# Antibody Fv variants against a bacterial Smr/MutS family protein

Target, a bacterial Smr/MutS family protein (possibly a single domain): MSKGHLQIDARIDLHGRRVADAHQAVHDFLKRAHGEGACVVLIVTGKGGARPGTGSAFSDGEIGILRRQAPLWLADPRLRHVVAAFGEASPTHGGAGALYVRLRRR

Starting Fv, numbered sequentially along each chain: VH: QVQLQQSGPELVKPGASVKISCKASGYTFTFIHMNWVKQRPGQGLEWIGRILLKNSYINYSEKFKGKATLTADKSSSTAYMHLSSLTSVDSAVYFCARDDPSNYGQSGLAYWGQGTSVTVSS VL: DILLTQSPAILSVSPGERVSLSCRASQSVYEYLHWYQQRTNGSPRPLIKYASQLASGIPSRFSGSGSGTDFTLNINSVESEDIADYFCQQGRSPVITFGAGTKLELK

The predicted pose of the binder on its target:
């Protein structure tokens, strides 16, 4: 049974988002996904060593900040009724550059 | 790659109803909204509502409650909008549009159908 | 509902000019503000995502800026194919709203 076949209900990709806005973006994403019935969601932060892309210029420091900060945001007491568990995604879904988040039942 | 194919033009009489379809193709299935947008000739865009294809969770614009009814058939990846009690102000092009699957709930409308013209003739 | 006010309603410019289109929200939408281009008889086309990110396939003469309540779409050298209506849309609320649009004309 491969863990890489987990069904993802919804995702947010923080590439191309300003770091200052990413915390609010994650909070809004989780609350909306939870309220609309999602069970497992994916947060893509990036691994580091940003690649040039359309409209995005992440530095190594900014990608490292998102990757380090996202677990802390998920542990926020205000999200206790939303977030049940989280962990590093499988390589298929981004590995160290992404997090699976299991949402509590509504 | 992603295509939204809408049903063809409708010409109807006042008081009638119409059901417009929007079929999605070219997607892996995810937790994604199908949105409906109205545009009268020479006018701006009005959001009608959206339906989450996986579980039929719906949000309506208050203006369109009682006018529009959204449904979906997830087995065929098709969303429907039923418009009731049509009058001349309902004459418009109606678009379906989907969220960007990479950015749930905060995304713009990344993919748009070709539009369905509804004409209510007196 | 979050109201989006676009200005100007109509903008007439010469080819090659830089233009700026404004969108103001009645309350903060953070960066959840998107721009669309709609040519005559066409469907809306995504132009700018999340206030400042260029959508796929959009020429680099387009750019967006702003956050919170005040947003700007820029075209740094207008071309004839840019004749269109331009709409902003907020995605913060489950109830999506659009601005009334700006019509861009060449002259």
């Amino acid at each position: 049974m491969s863990k890489g076949h987990l069904q993802i209900d919804a995702r947010i990709d923080l590439h191309g988002r300003r770091v200052a806005d990413a915390h609010q973006a994650v909070h809004d994403f989780l609350k909306r996904a939870h309220g609309e019935g999602a069970c497992v969601v994916l947060i893509v932060t990036g691994k580091g060593g940003a690649r040039p892309g359309t409209g995005s210029a992440f530095s190594d420091g900014e990608i490292g900040i998102l990757r380090r900060q996202a677990p802390l945001w998920l542990a926020d007491p205000r999200l206790r009724h939303v977030v049940a568990a989280f962990g590093e995604a499988s390589p298929t879904h981004g590995g160290a550059g992404a997090l699976y988040v299991r949402l509590r039942r509504r | 790659q992603v295509q939204l194919q809408q049903s063809g033009p409708e010409l109807v009489k006042p008081g009638a109803s119409v059901k417009i379809s929007c079929k999605a193709s070219g997607y892996t299935f995810t937790f994604i909204h199908m949105n409906w947008v109205k545009q009268r000739p020479g006018q701006g865009l009005e959001w009608i509502g959206r339906i989450l294809l996986k579980n039929s969770y719906i949000n309506y614009s208050e203006k369109f409650k009682g006018k529009a009814t959204l449904t979906a058939d997830k087995s065929s990846s098709t969303a429907y909008m039923h418009l009731s009690s049509l009058t001349s102000v309902d004459s418009a092009v109606y678009f379906c549009a989907r969220d960007d699957p990479s950015n749930y709930g905060q995304s713009g409308l990344a993919y748009w159908g070709q539009g369905t013209s509804v004409t209510v003739s007196s | 509902d979050i109201l989006l006010t676009q200005s100007p309603a109509i903008l007439s410019v010469s080819p090659g000019e830089r233009v700026s289109l404004s969108c103001r929200a009645s309350q903060s939408v953070y960066e959840y503000l998107h721009w669309y281009q709609q040519r005559t008889n066409g469907s809306p086309r995504p132009l700018i995502k999340y206030a400042s990110q260029l959508a796929s396939g959009i020429p680099s003469r387009f750019s967006g800026s702003g956050s919170g309540t005040d947003f700007t779409l820029n075209i740094n050298s207008v071309e004839s194919e840019d004749i269109a209506d331009y709409f902003c849309q907020q995605g913060r609320s489950p109830v999506i709203t659009f601005g009334a649009g700006t019509k861009l004309e060449l002259k």

All structures and changes in binding are computational predictions, and none has been checked by measurement.

## Heavy-chain loops and the target strand

The first variant introduces heavy-chain S102T in CDR-H3, where serine makes a backbone hydrogen bond with target D13. If tested, it should come out about level with the baseline, here the starting design, which is retained. Threonine only grazes target R11, I12 and D13, and the hydrogen bond disappears, suggesting that this bond is dispensable on its own.

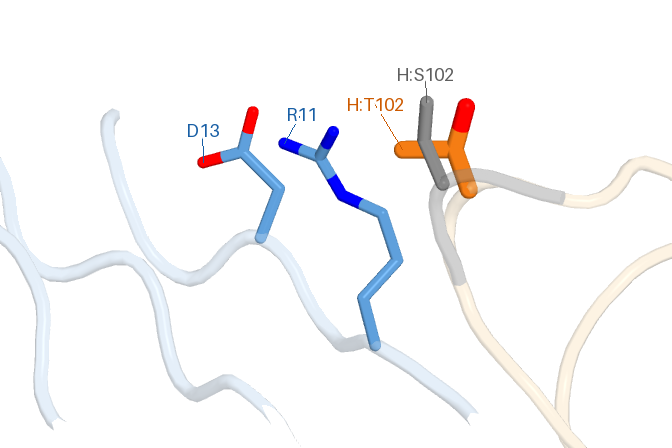
Heavy-chain S102T beside target R11 and D13, with the old side chain gray, the new one orange and target residues blue. Only one of the repeated predictions is pictured each time, with dashes for its possible hydrogen bonds; the text goes by what most predictions agree on, which may be fewer bonds.

The next variant pairs heavy-chain F31L with R50K. F31, in CDR-H1, packs against target D9, G37 and A38 and bonds to the D9 backbone; R50, in CDR-H2, forms a salt bridge with target E36 close to the like-charged R32. Predicted binding worsens greatly. Lysine keeps the salt bridge, but the pose shifts, leucine merely brushes target Q7, and CDR-H3 loses hydrogen bonds to target D13 and R17. The shift may explain the loss, but cannot be assigned to either mutation.

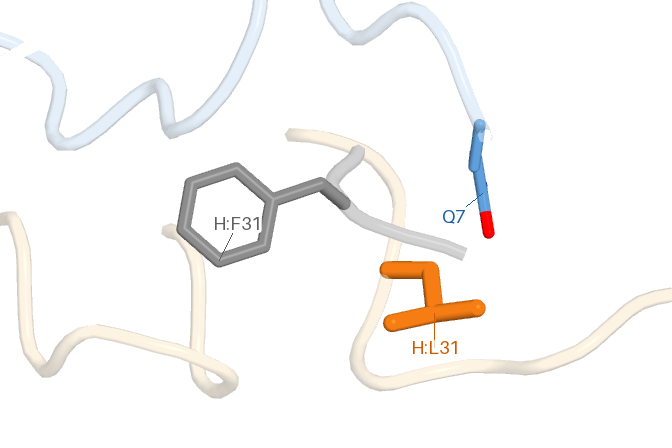
Heavy-chain F31L near target Q7, with the old binder superimposed on the new pose.

Heavy-chain H33Y and K54Y are combined with light-chain Y30K. In the baseline, H33 hydrogen-bonds to target E36, K54 forms a salt bridge with target D9, and Y30 lies against target Q24. The combination pushes predicted binding sharply downward. Y33 still bonds to E36 and K30 gains a salt bridge with target D28, while Y54 makes no stable contact. These contacts do not readily explain so large a decline.

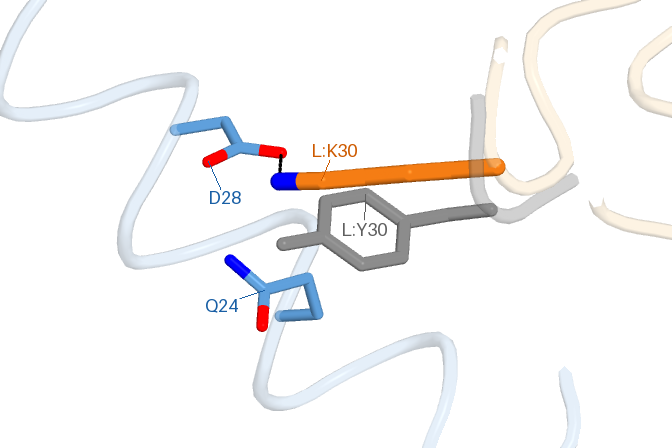
Light-chain Y30K with target Q24 and D28.

Heavy-chain Y57L and Y104R replace two tyrosines. Y57, in CDR-H2, rests on target E36. Y104, in CDR-H3, sits among target A10, F29, R32 and A33, hydrogen-bonding to E36 and the R11 backbone. Their modelled effect is to reduce binding severely, and no reliable pose emerges. Arginine plausibly suits this largely nonpolar pocket poorly, especially beside R32, although Y57L may contribute.

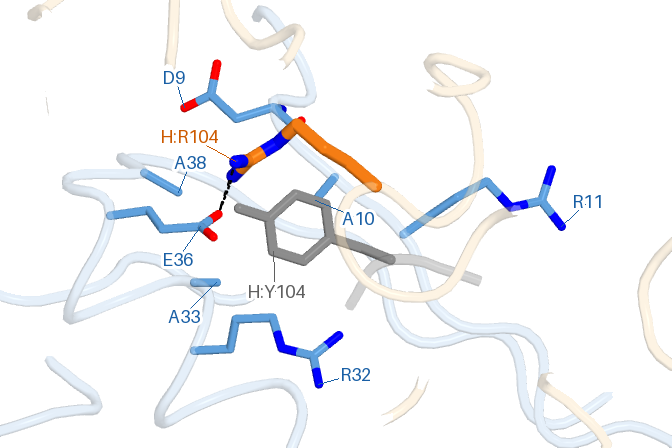
Heavy-chain Y104R with nearby target residues, including A10, R11, R32, A33 and E36.

Heavy-chain Y57E and N103D introduce acidic side chains. Y57 contacts target E36, while N103 hydrogen-bonds to target R17 and the D13 backbone. With both mutations, affinity is expected to decrease steeply, and the Fv again cannot be placed with confidence. Repulsion from E36 and D13 is a possible cause, but the two effects are not separated.

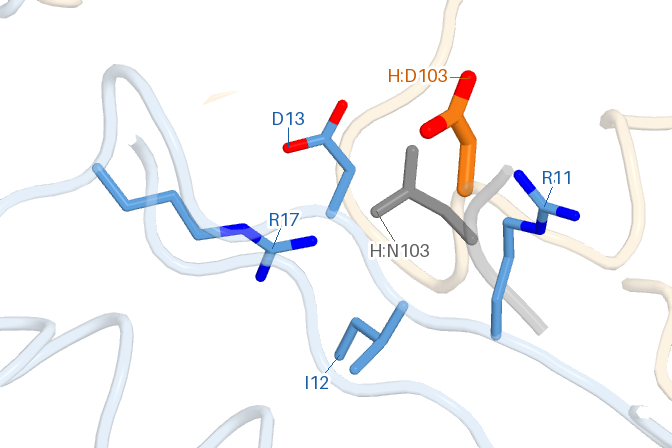
Heavy-chain N103D with target R11, I12, D13 and R17.

## CDR-H3 and CDR-L1 near target R11 and D21

Heavy-chain S102N is paired with light-chain E31S. S102 bonds to the target D13 backbone; E31, in CDR-L1, forms a salt bridge with target R17 but also presses against the like-charged D21. If tested, this variant should come out ahead, and it becomes the baseline. N102 keeps the backbone bond and adds a hydrogen bond to target R11, while S31 only skims D21. The new bond, relief of acid–acid repulsion, or both may outweigh the loss of the R17 salt bridge and of the one between heavy-chain K54 and target D9.

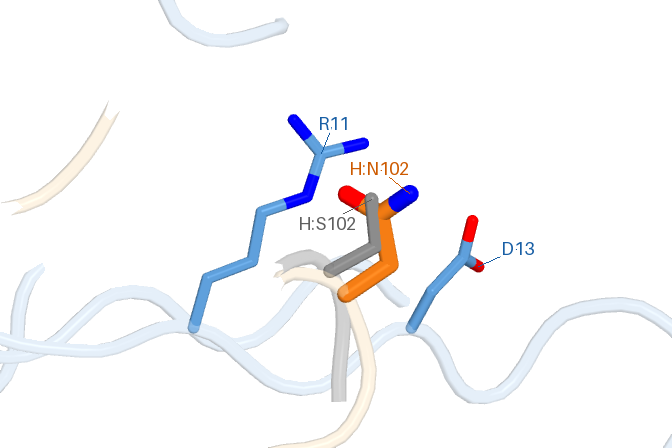
Heavy-chain S102N with target R11 and D13.

Heavy-chain F31I and N102L are combined with light-chain Y30Q. F31 covers target D9, G37 and A38, N102 bonds to target R11 and D13, and Y30 contacts target Q24. Predicted binding worsens drastically, with no dependable pose. Leucine cannot make asparagine's side-chain hydrogen bond, and β-branched isoleucine may fit differently from phenylalanine, but no single cause can be identified.

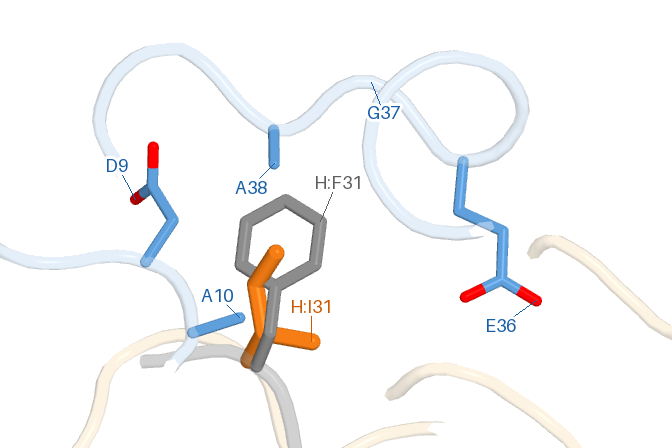
Heavy-chain F31I with target D9, A10, E36, G37 and A38.

## CDR-H1 and the pocket around target F29

The next variant carries heavy-chain F29D and Y104L. Heavy-chain F29 packs against target I8 and R11, and Y104 occupies the pocket lined by the target's own F29. The pair drives computed binding far downward. D29 has no lasting contact. L104 still packs in the pocket but lacks the hydrogen bonds to target R11 and E36, and neighbouring CDR-H3 bonds to R11, D13 and R17 also vanish. Nonpolar bulk alone may be insufficient at position 104, though the lost CDR-H1 packing could matter too.

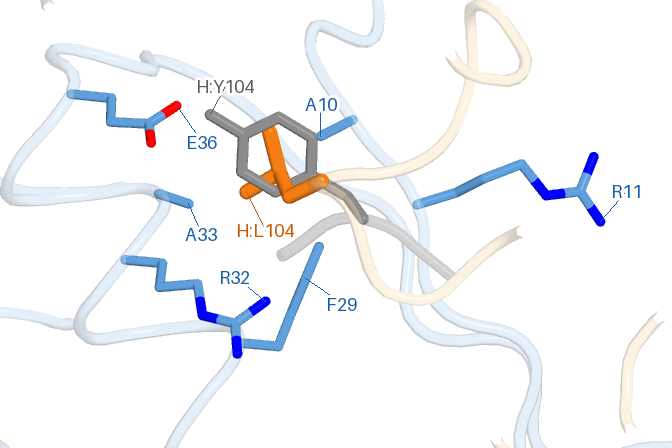
Heavy-chain Y104L with target A10, R11, F29, R32, A33 and E36.

Heavy-chain F31M alone replaces the ring lying over target D9, G37 and A38. It is predicted to leave binding essentially as it was, and is not carried forward. Methionine preserves that packing and the D9 backbone bond and also reaches target E36, while heavy-chain K54 regains its salt bridge with D9. A flexible nonpolar side chain apparently serves as well as an aromatic one here.

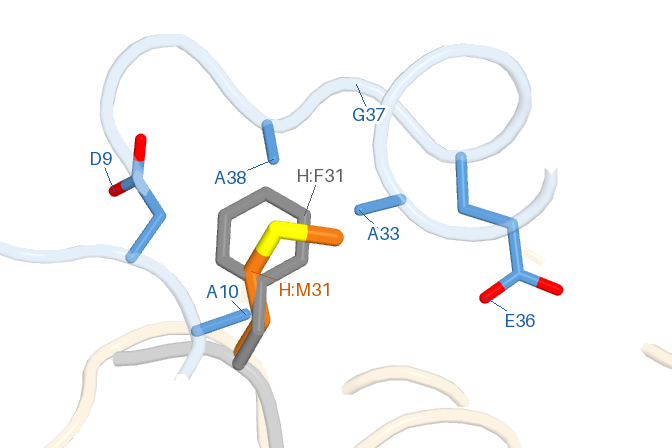
Heavy-chain F31M with target D9, A10, A33, E36, G37 and A38.

## Contacts along the target helix

Heavy-chain N55T and Y57M are combined with light-chain S31Y. N55 bonds to the backbone of target E36, Y57 packs against that residue, and S31 lightly touches target D21. With these mutations, predicted affinity decreases. M57 retains the packing and Y31 bonds to the backbone at target D21 and A25, but T55 loses its hydrogen bond. Bonds from heavy-chain Q106 to target R17 and from light-chain Y32 to target Q24 also disappear, so the new contacts may come at the expense of existing ones.

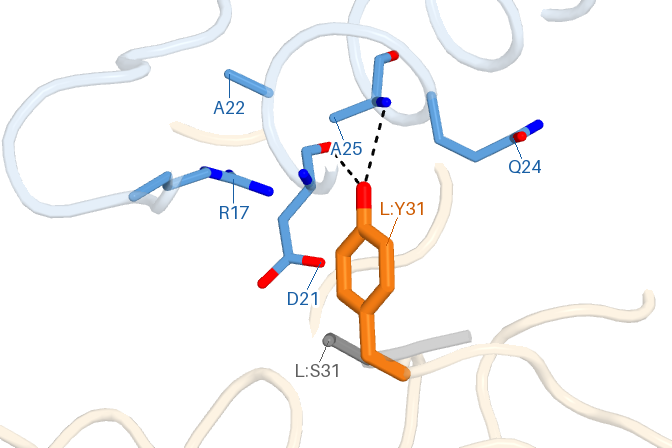
Light-chain S31Y with target R17, D21, A22, Q24 and A25.

Heavy-chain S107Y enlarges a CDR-H3 residue that only just reaches target R32. If tested, it should come out ahead of the baseline, which it replaces. Tyrosine packs against R32, and because it is the only mutation, the gain belongs to it. An aromatic ring probably suits arginine's long side chain and flat, charged end. R32 now lies close to light-chain R92 instead of heavy-chain R50, so it still has a like-charged neighbour.

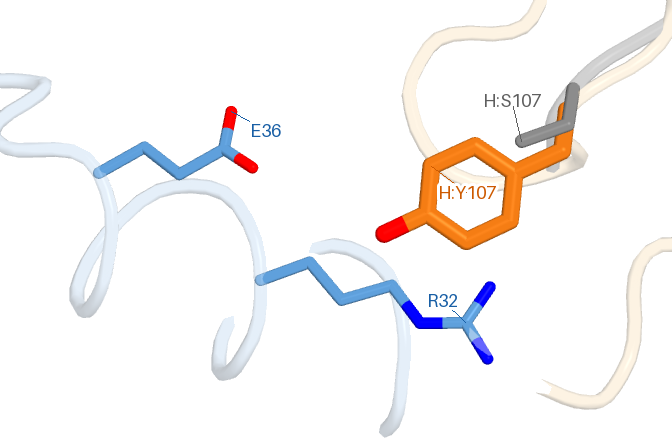
Heavy-chain S107Y with target R32 and E36.

Heavy-chain G108A is combined with light-chain Y32N and S52N. Neither G108 nor S52 has a persistent target contact, whereas Y32 hydrogen-bonds to target D28 and the Q24 backbone. Predicted binding improves, and this variant becomes the baseline. A108 and N32 make no stable contact, and N52 only grazes target G16. Elsewhere, heavy-chain Q106 gains packing and a backbone contact at target A25, and heavy-chain N103 bonds to the target D13 backbone, although N102 loses its bond to target R11. The benefit may be indirect, with a smaller light-chain residue or a less flexible CDR-H3 letting the loop settle; no mutation can be credited individually.

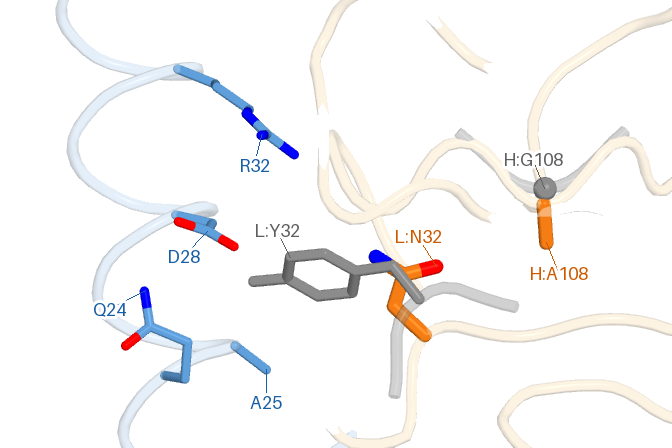
Light-chain Y32N and heavy-chain G108A with target Q24, A25, D28 and R32.

## Heavy-chain contacts around target D9 and E36

Heavy-chain Y104H changes the ring that packs against target A10, F29 and A33 and bonds to R11 and E36. It moves predicted binding in neither direction appreciably, and the baseline stands. Histidine loses the A33 contact but keeps the remaining packing and hydrogen bonds. This suggests that the pocket accepts a smaller ring that can still donate a hydrogen bond to E36.

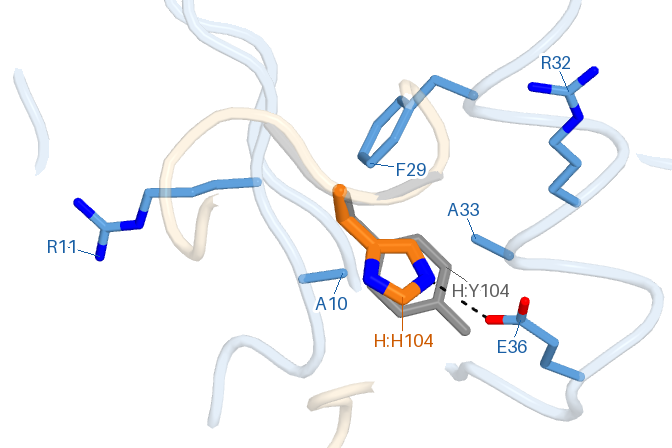
Heavy-chain Y104H with target A10, R11, F29, R32, A33 and E36.

Heavy-chain F31L is paired with N103G. F31 packs against target D9, G37 and A38, while N103 bonds to target R17 and the backbone at R11 and D13. The modelled effect is to leave binding about as it was, so neither is adopted. Leucine contacts D9 and A38. Glycine gives up the N103 bonds, but heavy-chain N102 recovers its bond to R11, perhaps compensating. Because leucine is tolerated here, the earlier decline with F31L may reflect R50K or the different baseline.

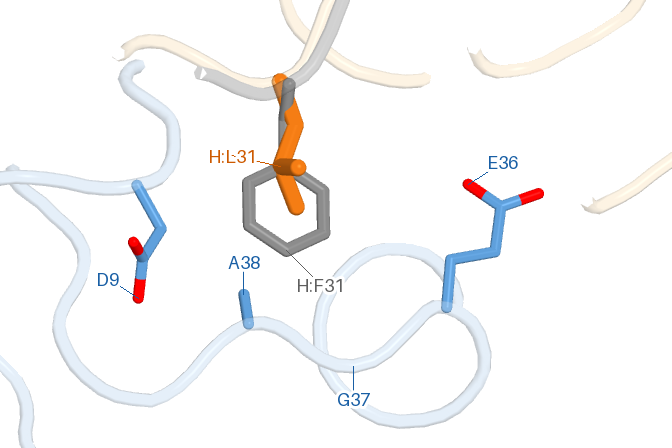
Heavy-chain F31L with target D9, E36, G37 and A38.

Heavy-chain F31M is examined on the current baseline, where F31 still lies over target D9, G37 and A38. With this mutation, affinity will probably stay about the same according to the model, and phenylalanine is retained. Methionine again adds contact with target E36 and the heavy-chain K54 salt bridge to D9 returns, suggesting that these extra contacts offer little net benefit.

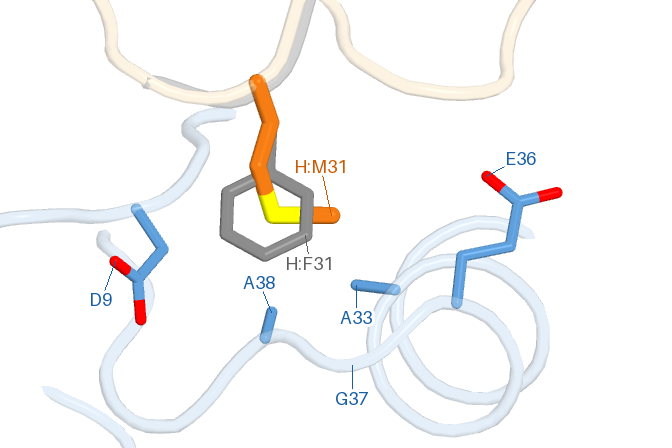
Heavy-chain F31M with target D9, A33, E36, G37 and A38.

## Overall design and interface preferences

The best design carries heavy-chain S102N, S107Y and G108A with light-chain E31S, Y32N and S52N. It is predicted to bind far better than the starting Fv, and its interface is modelled with confidence.

Final Fv: VH: QVQLQQSGPELVKPGASVKISCKASGYTFTFIHMNWVKQRPGQGLEWIGRILLKNSYINYSEKFKGKATLTADKSSSTAYMHLSSLTSVDSAVYFCARDDPNNYGQYALAYWGQGTSVTVSS VL: DILLTQSPAILSVSPGERVSLSCRASQSVYSNLHWYQQRTNGSPRPLIKYANQLASGIPSRFSGSGSGTDFTLNINSVESEDIADYFCQQGRSPVITFGAGTKLELK

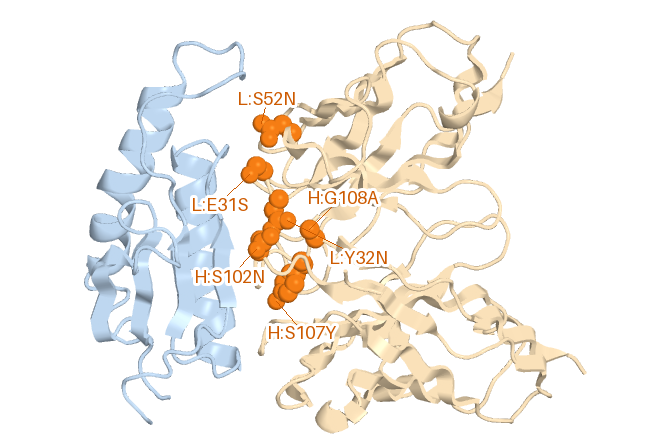
The final complex, with the target pale blue, the binder pale orange and side chains that differ from the start shown as orange spheres.

The predictions favor an interface centred on CDR-H3, with heavy-chain residues 102 to 104 bonding to the target backbone at R11 and D13, and Q106 reaching target R17 and A25. Heavy-chain position 104 appears to need a hydrogen-bonding ring, tyrosine or histidine, that packs against target A10 and F29 and reaches E36. Tyrosine at heavy-chain 107, against target R32, is the only mutation that improves predicted binding by itself.

Around this core, the predictions favor a sizeable nonpolar residue at heavy-chain 31, with phenylalanine, methionine and, in one context, leucine accepted. Heavy-chain H33, N55 and Y57 surround target E36 and are best retained, as are heavy-chain R50 and light-chain Y30, although all were changed only in combinations. Compact, neutral polar residues suit light-chain positions 31 and 32.

The predictions argue against acidic side chains beside target D13, D21 or E36, and against arginine or leucine at heavy-chain 104, again on evidence from combined mutations. An added salt bridge or hydrogen bond does not reliably improve predicted binding, and preserving the fit of CDR-H3 appears to matter more.